Mutations in a minibinder directed at RuvC

The target was the crossover junction endodeoxyribonuclease RuvC from Bacteria candidate phyla, a member of the enzyme family that cleaves Holliday junctions. The site was an exposed strand, flanked by an acidic helix and a loop containing lysines and prolines. The binder had 75 residues.

Target sequence: MRILGIDPGLATTGFAVLEVQNGTKKLLTTGVIRTAKNLNLSERLKEIYKDIQAIIKEYKPNTCAIEQIFFSKNITTGIQVSHARGVVLLALEQASVPYQEFSPSAMKRLLTGNGKADKKSIQKMLCLELGLKSVPKPDDAADALSLALCLSSTLR

Starting binder sequence: MLPPVEVRRDDDPDYRTVEYAFGTLEELGEYLEEVEAEAEEDGERLQLVIAADRPNPDDDRRPWRLNLRYRPADQ

Computed backbone of the complex, before any changes:
């Protein structure tokens, strides 16, 4: 079973693909898609869409974990995330890939047992569960991996 | 840190891609930080960054692949 994690963002979208077999979890790929601020919105969204489609085609995930939209701090950033998220959802739909949403607190609770876990606790759990010495870089890739790992824990 | 091993390079008028091989994800991550700094100085953008575990029967000591796609900074 292959799980795609997506941390959507207009400037940077993080992704990771996790393979789960017989309780063993393996990181297959992780990375980021970046778009320049000087491109118009539609061009930025096109870049995200094409790259997400290519990742789905190559890795053929069975399901996807995506971060829930949260508008409490910055409405402008929330709108930009919503644009990128819409493009990701379109790519998932066209590939018939179902998805589940996770809030930050739900993810933290599922990964560590503590909905208020700090970043270092999440990172330690990622490394422990995946047999890594350190979290993947950059941070947005690690965030996407956290979402994929979180979803994997709900499919027991 | 061992020097990165370049395994592929493709150039296109609009962008360029390169692939490097590493023994560990940690070595890949360290090199990625250097490459990001170089791209910023050279006026290029890393548009797509992919780290993947791709075992190679001919050289299984370097299974981690870093794939990069660069665009000019004004795009």
């Amino acid at each position: 079973m292959r799980i795609l994690g997506i941390d959507p963002g207009l400037a940077t979208t993080g992704f990771a693909v996790l393979e789960v077999q017989n309780g063993t979890k393996k990181l297959l790929t992780t990375g980021v898609i970046r778009t320049a601020k000087n491109l118009n919105l539609s061009e930025r969204l096109k870049e995200i869409y094409k790259d997400i489609q290519a990742i789905i085609k190559e890795y053929k995930p069975n399901t996807c974990a995506i971060e829930q939209i949260f508008f409490s701090k910055n409405i402008t950033t929330g709108i930009q995330v919503s644009h990128a998220r819409g493009v990701v959802l379109l790519a998932l739909e066209q590939a018939s890939v179902p998805y589940q949403e996770f809030s930050p607190s739900a993810m933290k609770r599922l990964l560590t047992g503590n909905g208020k876990a700090d970043k270092k606790s999440i990172q330690k759990m990622l490394c422990l569960e995946l047999g890594l010495k350190s979290v993947p870089k950059p941070d947005d890739a690690a965030d996407a991996l956290s979402l994929a790992l979180c979803l994997s824990s709900t499919l027991r | 840190m061992l020097p990165p091993v370049e395994v592929r390079r493709d150039d296109d008028p609009d962008y360029r891609t390169v692939e490097y091989a590493f023994g560990t994800l940690e070595e890949l991550g360290e090199y990625l930080e250097e490459v990001e700094a170089e791209a910023e100085e050279d006026g290029e953008r890393l548009q797509l960054v992919i780290a993947a575990d791709r075992p190679n029967p001919d050289d299984d000591r370097r299974p981690w692949r870093l794939n990069l796609r660069y665009r000019p900074a004004d795009q």

All structures and changes in binding described here were predicted by computation, and none was checked by measurement.

The binder's third strand paired with the target's strand, with Gln47, Val49, Ala51 and Asp53 making backbone hydrogen bonds to target Arg34, Val32, Thr30 and Leu28, respectively. Its first helix lay along the target loop beginning at Leu132, and its Arg54, Arg69 and Arg71 formed salt bridges with Glu58, Asp51 and Glu47 of the target helix. Each variant was made from the best design so far, the incumbent, and compared with it.

The first variant changed aspartate 53 to asparagine in the third strand, and it came out ahead in the prediction. The backbone bond to target Leu28 remained, the salt bridge to target Lys26 disappeared, and binder Arg45 gained a hydrogen bond to the backbone of target Arg34. An exposed ion pair may barely repay the cost of shedding water, which could explain why a neutral amide served better. This variant became the incumbent.

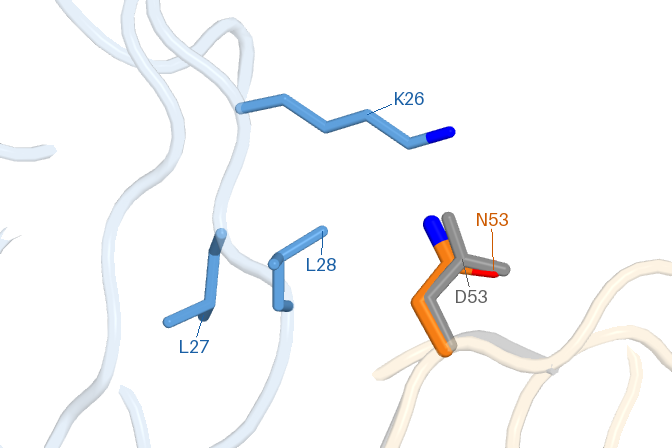
Aspartate 53 to asparagine is shown with the old side chain in gray, the new one in orange, and target Lys26, Leu27 and Leu28 in blue. Here and below, any dashes link polar atoms that lie close in one sampled model; only those that persist from model to model count as bonds in the text.

Leucine 46 to isoleucine, in the same strand, left the prediction about level. Either isomer only grazed target Arg34, so the shifted branch probably had little to act on. The incumbent stayed.

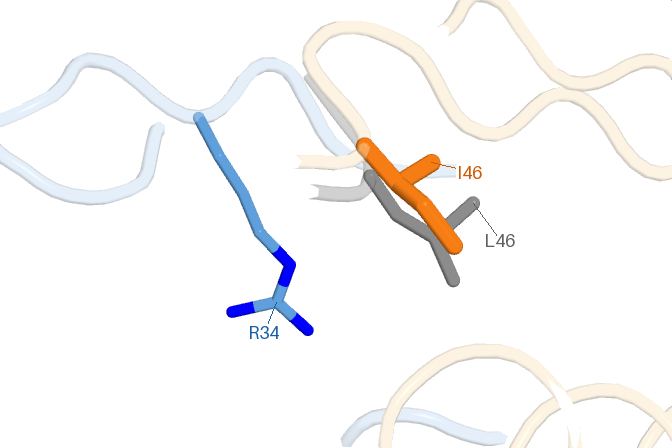
Leucine 46 to isoleucine is shown beside target Arg34.

Glycine 29 to glutamate, in the first helix, was disfavored by the calculation. Glycine had scarcely reached target Lys137, whereas glutamate hydrogen-bonded to its backbone and rested on target Pro136. However, binder Leu25 lost its packing against target Leu132 and Pro136, suggesting that the added side chain displaced a more useful hydrophobic contact.

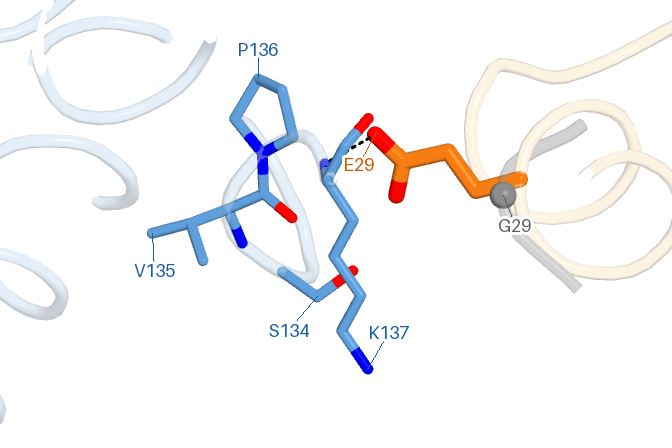
Glycine 29 to glutamate is shown with target Ser134, Val135, Pro136 and Lys137.

The next variant combined glutamate 26 to glutamine in the first helix, tryptophan 64 to isoleucine in the fourth strand, and glutamine 75 to tryptophan at the chain's end. It was far less likely to bind, by the model. In the incumbent, Glu26 had bonded to the backbone of target Lys133 and Ser134, Trp64 had leaned on target Leu27, and Gln75 had brushed the target loop around Asn38. The variant could not be placed reliably on the target, so its contacts were unknown and no single mutation could be blamed.

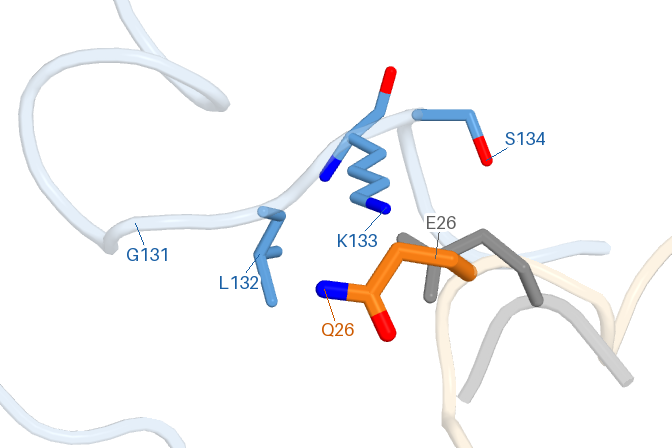
Glutamate 26 to glutamine is shown near target Leu132, Lys133 and Ser134, with the variant superimposed on the incumbent's pose.

Leucine 25 to tyrosine in the first helix, asparagine 53 to tryptophan in the third strand and aspartate 74 to threonine in the tail together gave a predicted loss. Tyr25 kept leucine's contact with target Pro136 but not with Leu132. Trp53 added packing on target Leu28 while preserving the backbone bond, and Thr74 retained a backbone bond to target Asn38. A poorer fit of the ring at position 25 was one possible cause.

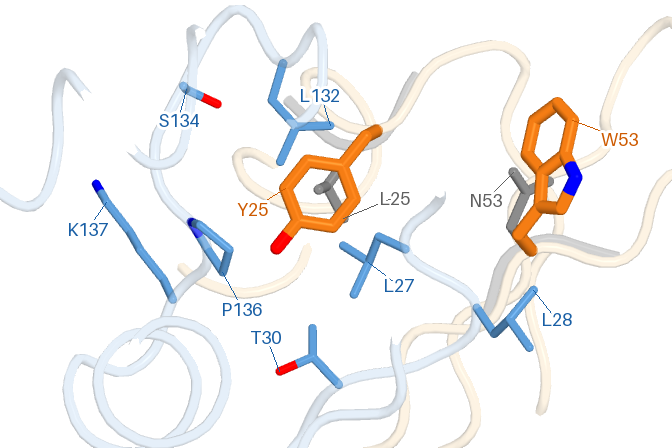
Leucine 25 to tyrosine and asparagine 53 to tryptophan are shown with target residues including Leu28, Leu132 and Pro136.

Alanine 52 to glycine, in the third strand, came out far behind in the prediction. Alanine had lightly touched target Leu28, Thr29 and Tyr59, and glycine lost only the touch on Tyr59, too little to explain the result. Glycine's flexibility makes it a poor strand former, so it may have loosened the segment that paired with the target.

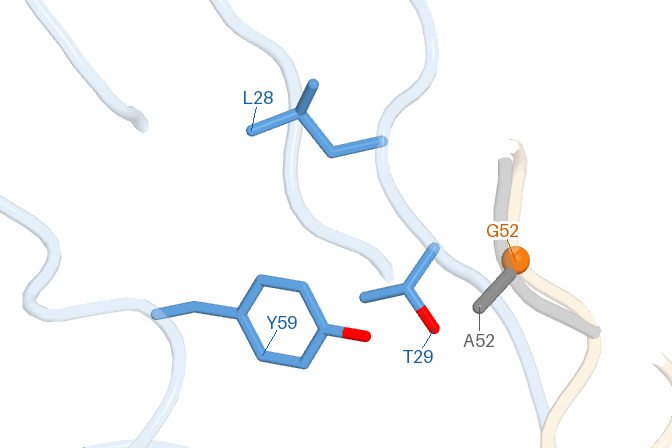
Alanine 52 to glycine is shown with target Leu28, Thr29 and Tyr59.

Glutamate 26 to glycine and glycine 29 to glutamate in the helix, joined by isoleucine 50 to methionine in the third strand, made the design less likely to bind, by the model. Met50 kept isoleucine's contact with target Phe15 and also reached Thr29 and Tyr59, but Gly26 gave up the hydrogen bonds to the target loop. Glu29 again settled on target Pro136 while binder Leu25 lost its packing, strengthening the inference that they competed for that surface.

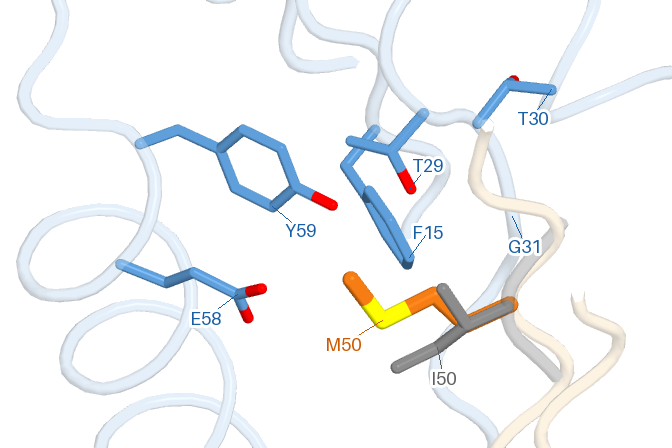
Isoleucine 50 to methionine is shown with target residues including Phe15, Thr29 and Tyr59.

Leucine 46 to isoleucine, alanine 51 to valine and alanine 52 to serine, all in the third strand, were together favored by the calculation. Val51 kept its backbone bonds and added packing on target Thr30, while Ser52 turned a glancing contact with target Tyr59 into a hydrogen bond. Binder Leu32 and Val49 gained contact with target Pro138, although Glu26 lost its bond to target Lys133. Ile46 still only skimmed target Arg34 and had been neutral alone, so the benefit probably came from the strand-favoring valine, the serine hydroxyl, or both. All three mutations entered the incumbent.

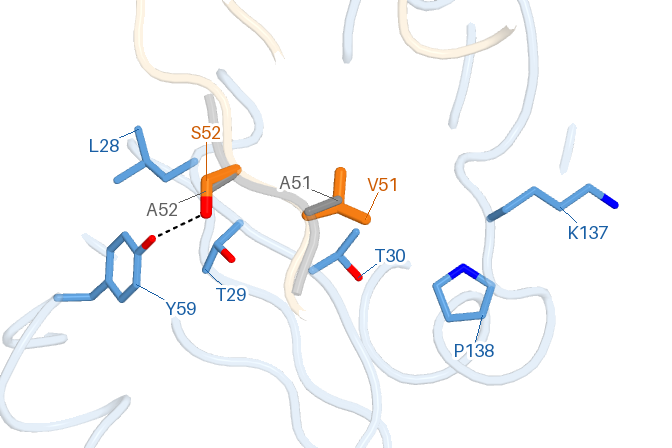
Alanine 51 to valine and alanine 52 to serine are shown with target residues including Thr29, Thr30, Tyr59 and Pro138.

A variant with leucine 32 to isoleucine in the helix, leucine 48 to tyrosine in the third strand and arginine 54 to leucine in the following loop came out behind in the prediction. Ile32 kept target Lys137 but lost Pro138, and Tyr48 lay against target Asp51 as leucine had. Leu54 could not replace the salt bridge to target Glu58, and the bridges from binder Arg69 and Arg71 also vanished. Weaker charge pairing along the acidic helix was a plausible cause.

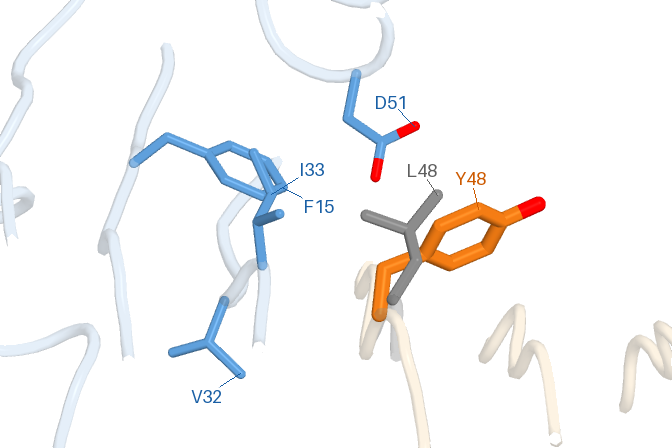
Leucine 48 to tyrosine is shown with target Phe15, Val32, Ile33 and Asp51.

Aspartate 12 to arginine in the first strand, with glutamate 38 to glutamine in the helix, gave a predicted gain. Neither position had a lasting contact with the target before or after, and binder Arg71 lost its salt bridge to target Glu47, so the contacts did not explain the result. Making the acidic binder less negative may have eased its approach to the target's acidic helix. Both mutations were carried forward.

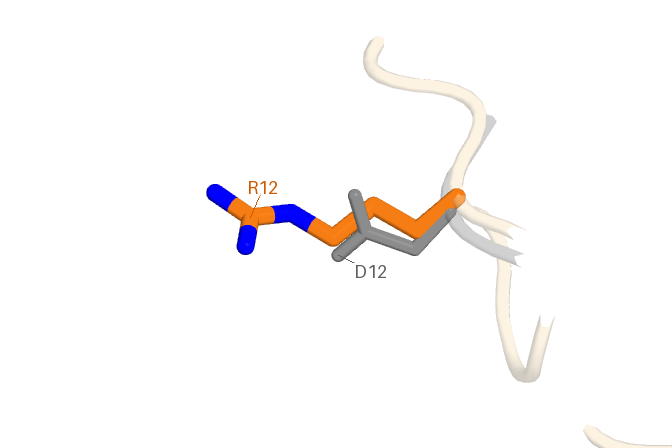
Aspartate 12 to arginine is shown with no target residue near enough to be drawn.

Glutamate 33 to lysine in the helix, isoleucine 46 to tyrosine in the third strand and arginine 71 to isoleucine in the fourth were strongly disfavored by the calculation. The charge reversal removed the salt bridge to target Lys137, and Ile71 lost arginine's faint contact with target Glu47. Tyr46 gained a backbone hydrogen bond to target Arg34, but binder Arg45 lost its hold on target Arg34, Ala36 and Glu47. Both repulsion between the lysines and the disturbance of Arg45 could have contributed.

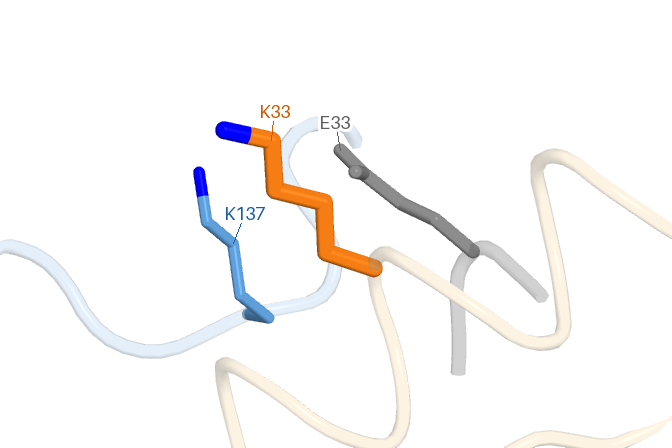
Glutamate 33 to lysine is shown with target Lys137.

Leucine 48 to histidine in the third strand, arginine 69 to glutamate in the fourth and alanine 73 to leucine in the tail produced a predicted loss. His48 added a hydrogen bond to target Asp51 and packing on Ile33, but Glu69 forfeited the salt bridge to that aspartate, and Leu73 lost alanine's slight contacts. Binder Gln47 and Arg45 also lost polar contacts. Placing an acid near the acidic helix probably outweighed anything histidine supplied.

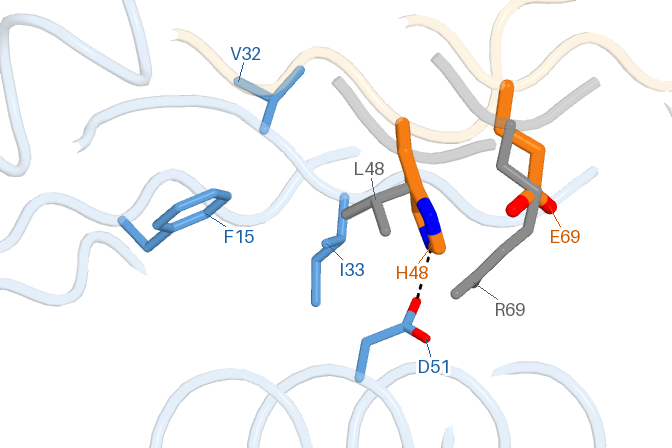
Leucine 48 to histidine and arginine 69 to glutamate are shown with target Phe15, Val32, Ile33 and Asp51.

Arginine 71 to tyrosine, in the fourth strand, was about as likely to bind as the incumbent, by the model, and was not kept. Arginine by then only brushed target Glu47, and tyrosine made no persistent contact, so there was apparently little to lose.

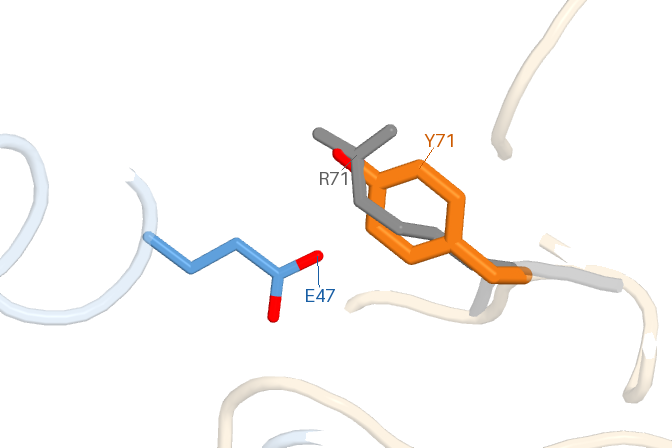
Arginine 71 to tyrosine is shown with target Glu47.

Leucine 48 to methionine, valine 49 to alanine and asparagine 53 to threonine, all in the third strand, gave a large predicted loss. Met48 reached beyond target Asp51 to Phe15, Ile33 and Ile55. Ala49 kept its backbone bond but lost valine's packing on target Val32 and Pro138, and Thr53 no longer paired with target Leu28. Binder Leu32 also left target Lys137 and Pro138. Methionine's wider reach seemingly could not offset thinner packing and a frayed strand end.

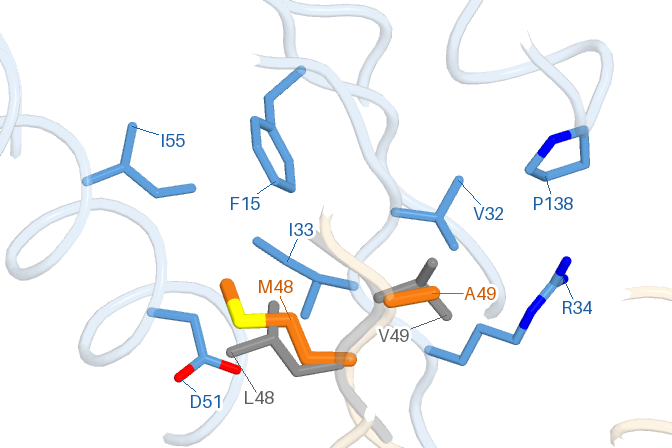
Valine 49 to alanine and leucine 48 to methionine are shown with target residues including Phe15, Val32, Asp51 and Pro138.

Glutamate 36 to glutamine in the helix, leucine 48 to methionine in the third strand and arginine 69 to tyrosine in the fourth came out far behind in the prediction. Gln36 made a hydrogen bond to target Arg34 in place of a salt bridge, Tyr69 lost the bridge to target Asp51, and binder Arg54 parted from target Glu58. Met48 again added packing on target Phe15 and Ile33. The lost ion pairs offered a likely explanation, though a cost from methionine itself could not be excluded.

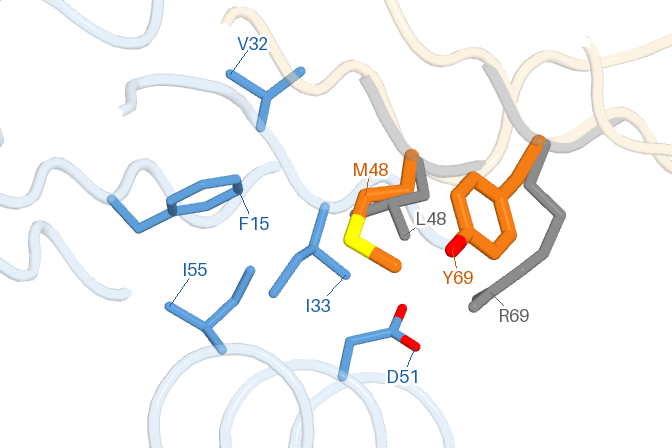
Leucine 48 to methionine and arginine 69 to tyrosine are shown with target residues including Phe15, Ile33 and Asp51.

Serine 52 to tyrosine, in the third strand, was neither favored nor disfavored by the calculation. Hydrogen bonds to target Thr29 and Tyr59 gave way to packing on Thr29. Binder Leu48 gained contact with target Phe15, while Gln47, Val49 and Asn53 lost interactions with target Asp51, Pro138 and Leu28, respectively. The exchanges appeared to cancel, and the incumbent stayed.

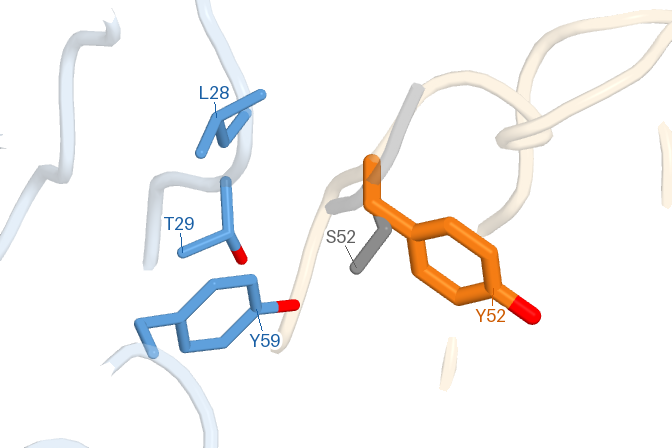
Serine 52 to tyrosine is shown with target Leu28, Thr29 and Tyr59.

The best design overall carried aspartate 12 to arginine, glutamate 38 to glutamine, leucine 46 to isoleucine, alanine 51 to valine, alanine 52 to serine and aspartate 53 to asparagine. It was far more likely to bind than the starting design, by the model, and its interface was predicted with confidence.

Final binder sequence: MLPPVEVRRDDRPDYRTVEYAFGTLEELGEYLEEVEAQAEEDGERIQLVIVSNRPNPDDDRRPWRLNLRYRPADQ

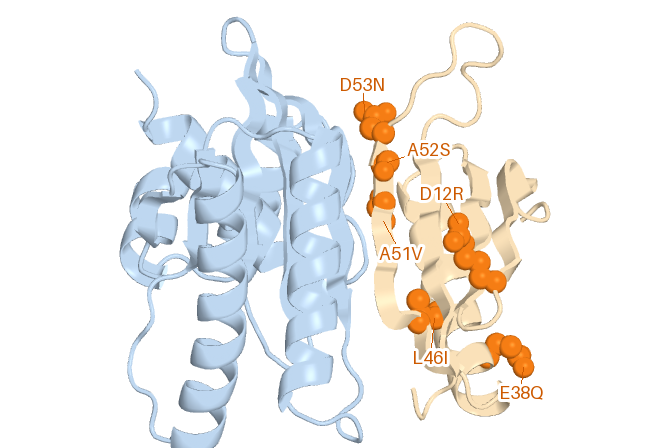
The whole final complex is shown with the target in pale blue, the binder in pale orange, and side chains that differ from the start as orange spheres.

Against this target, the predictions favored a binder strand paired with target residues 28 to 34 through the backbones of Gln47, Val49, Val51 and Asn53. Branched hydrophobic side chains suited binder positions 49 and 51, and a neutral amide suited 53. Position 52 accepted serine or tyrosine, but glycine there was strongly disfavored. Beside the strand, the favored design kept hydrophobic Leu25, Leu32 and Trp64 against the target loop and Ile50 on target Phe15, with glycine preferred to glutamate at binder position 29.

The predictions also favored complementary charges: binder Glu33 and Glu36 facing target Lys137 and Arg34, binder Arg45, Arg54 and Arg69 facing the acidic helix, and perhaps less negative charge away from the site. This evidence came from combined mutations, as did the losses that accompanied every replacement of binder Leu48. The pattern to avoid was adding a local contact at the expense of the loop packing or charge pairing already in place.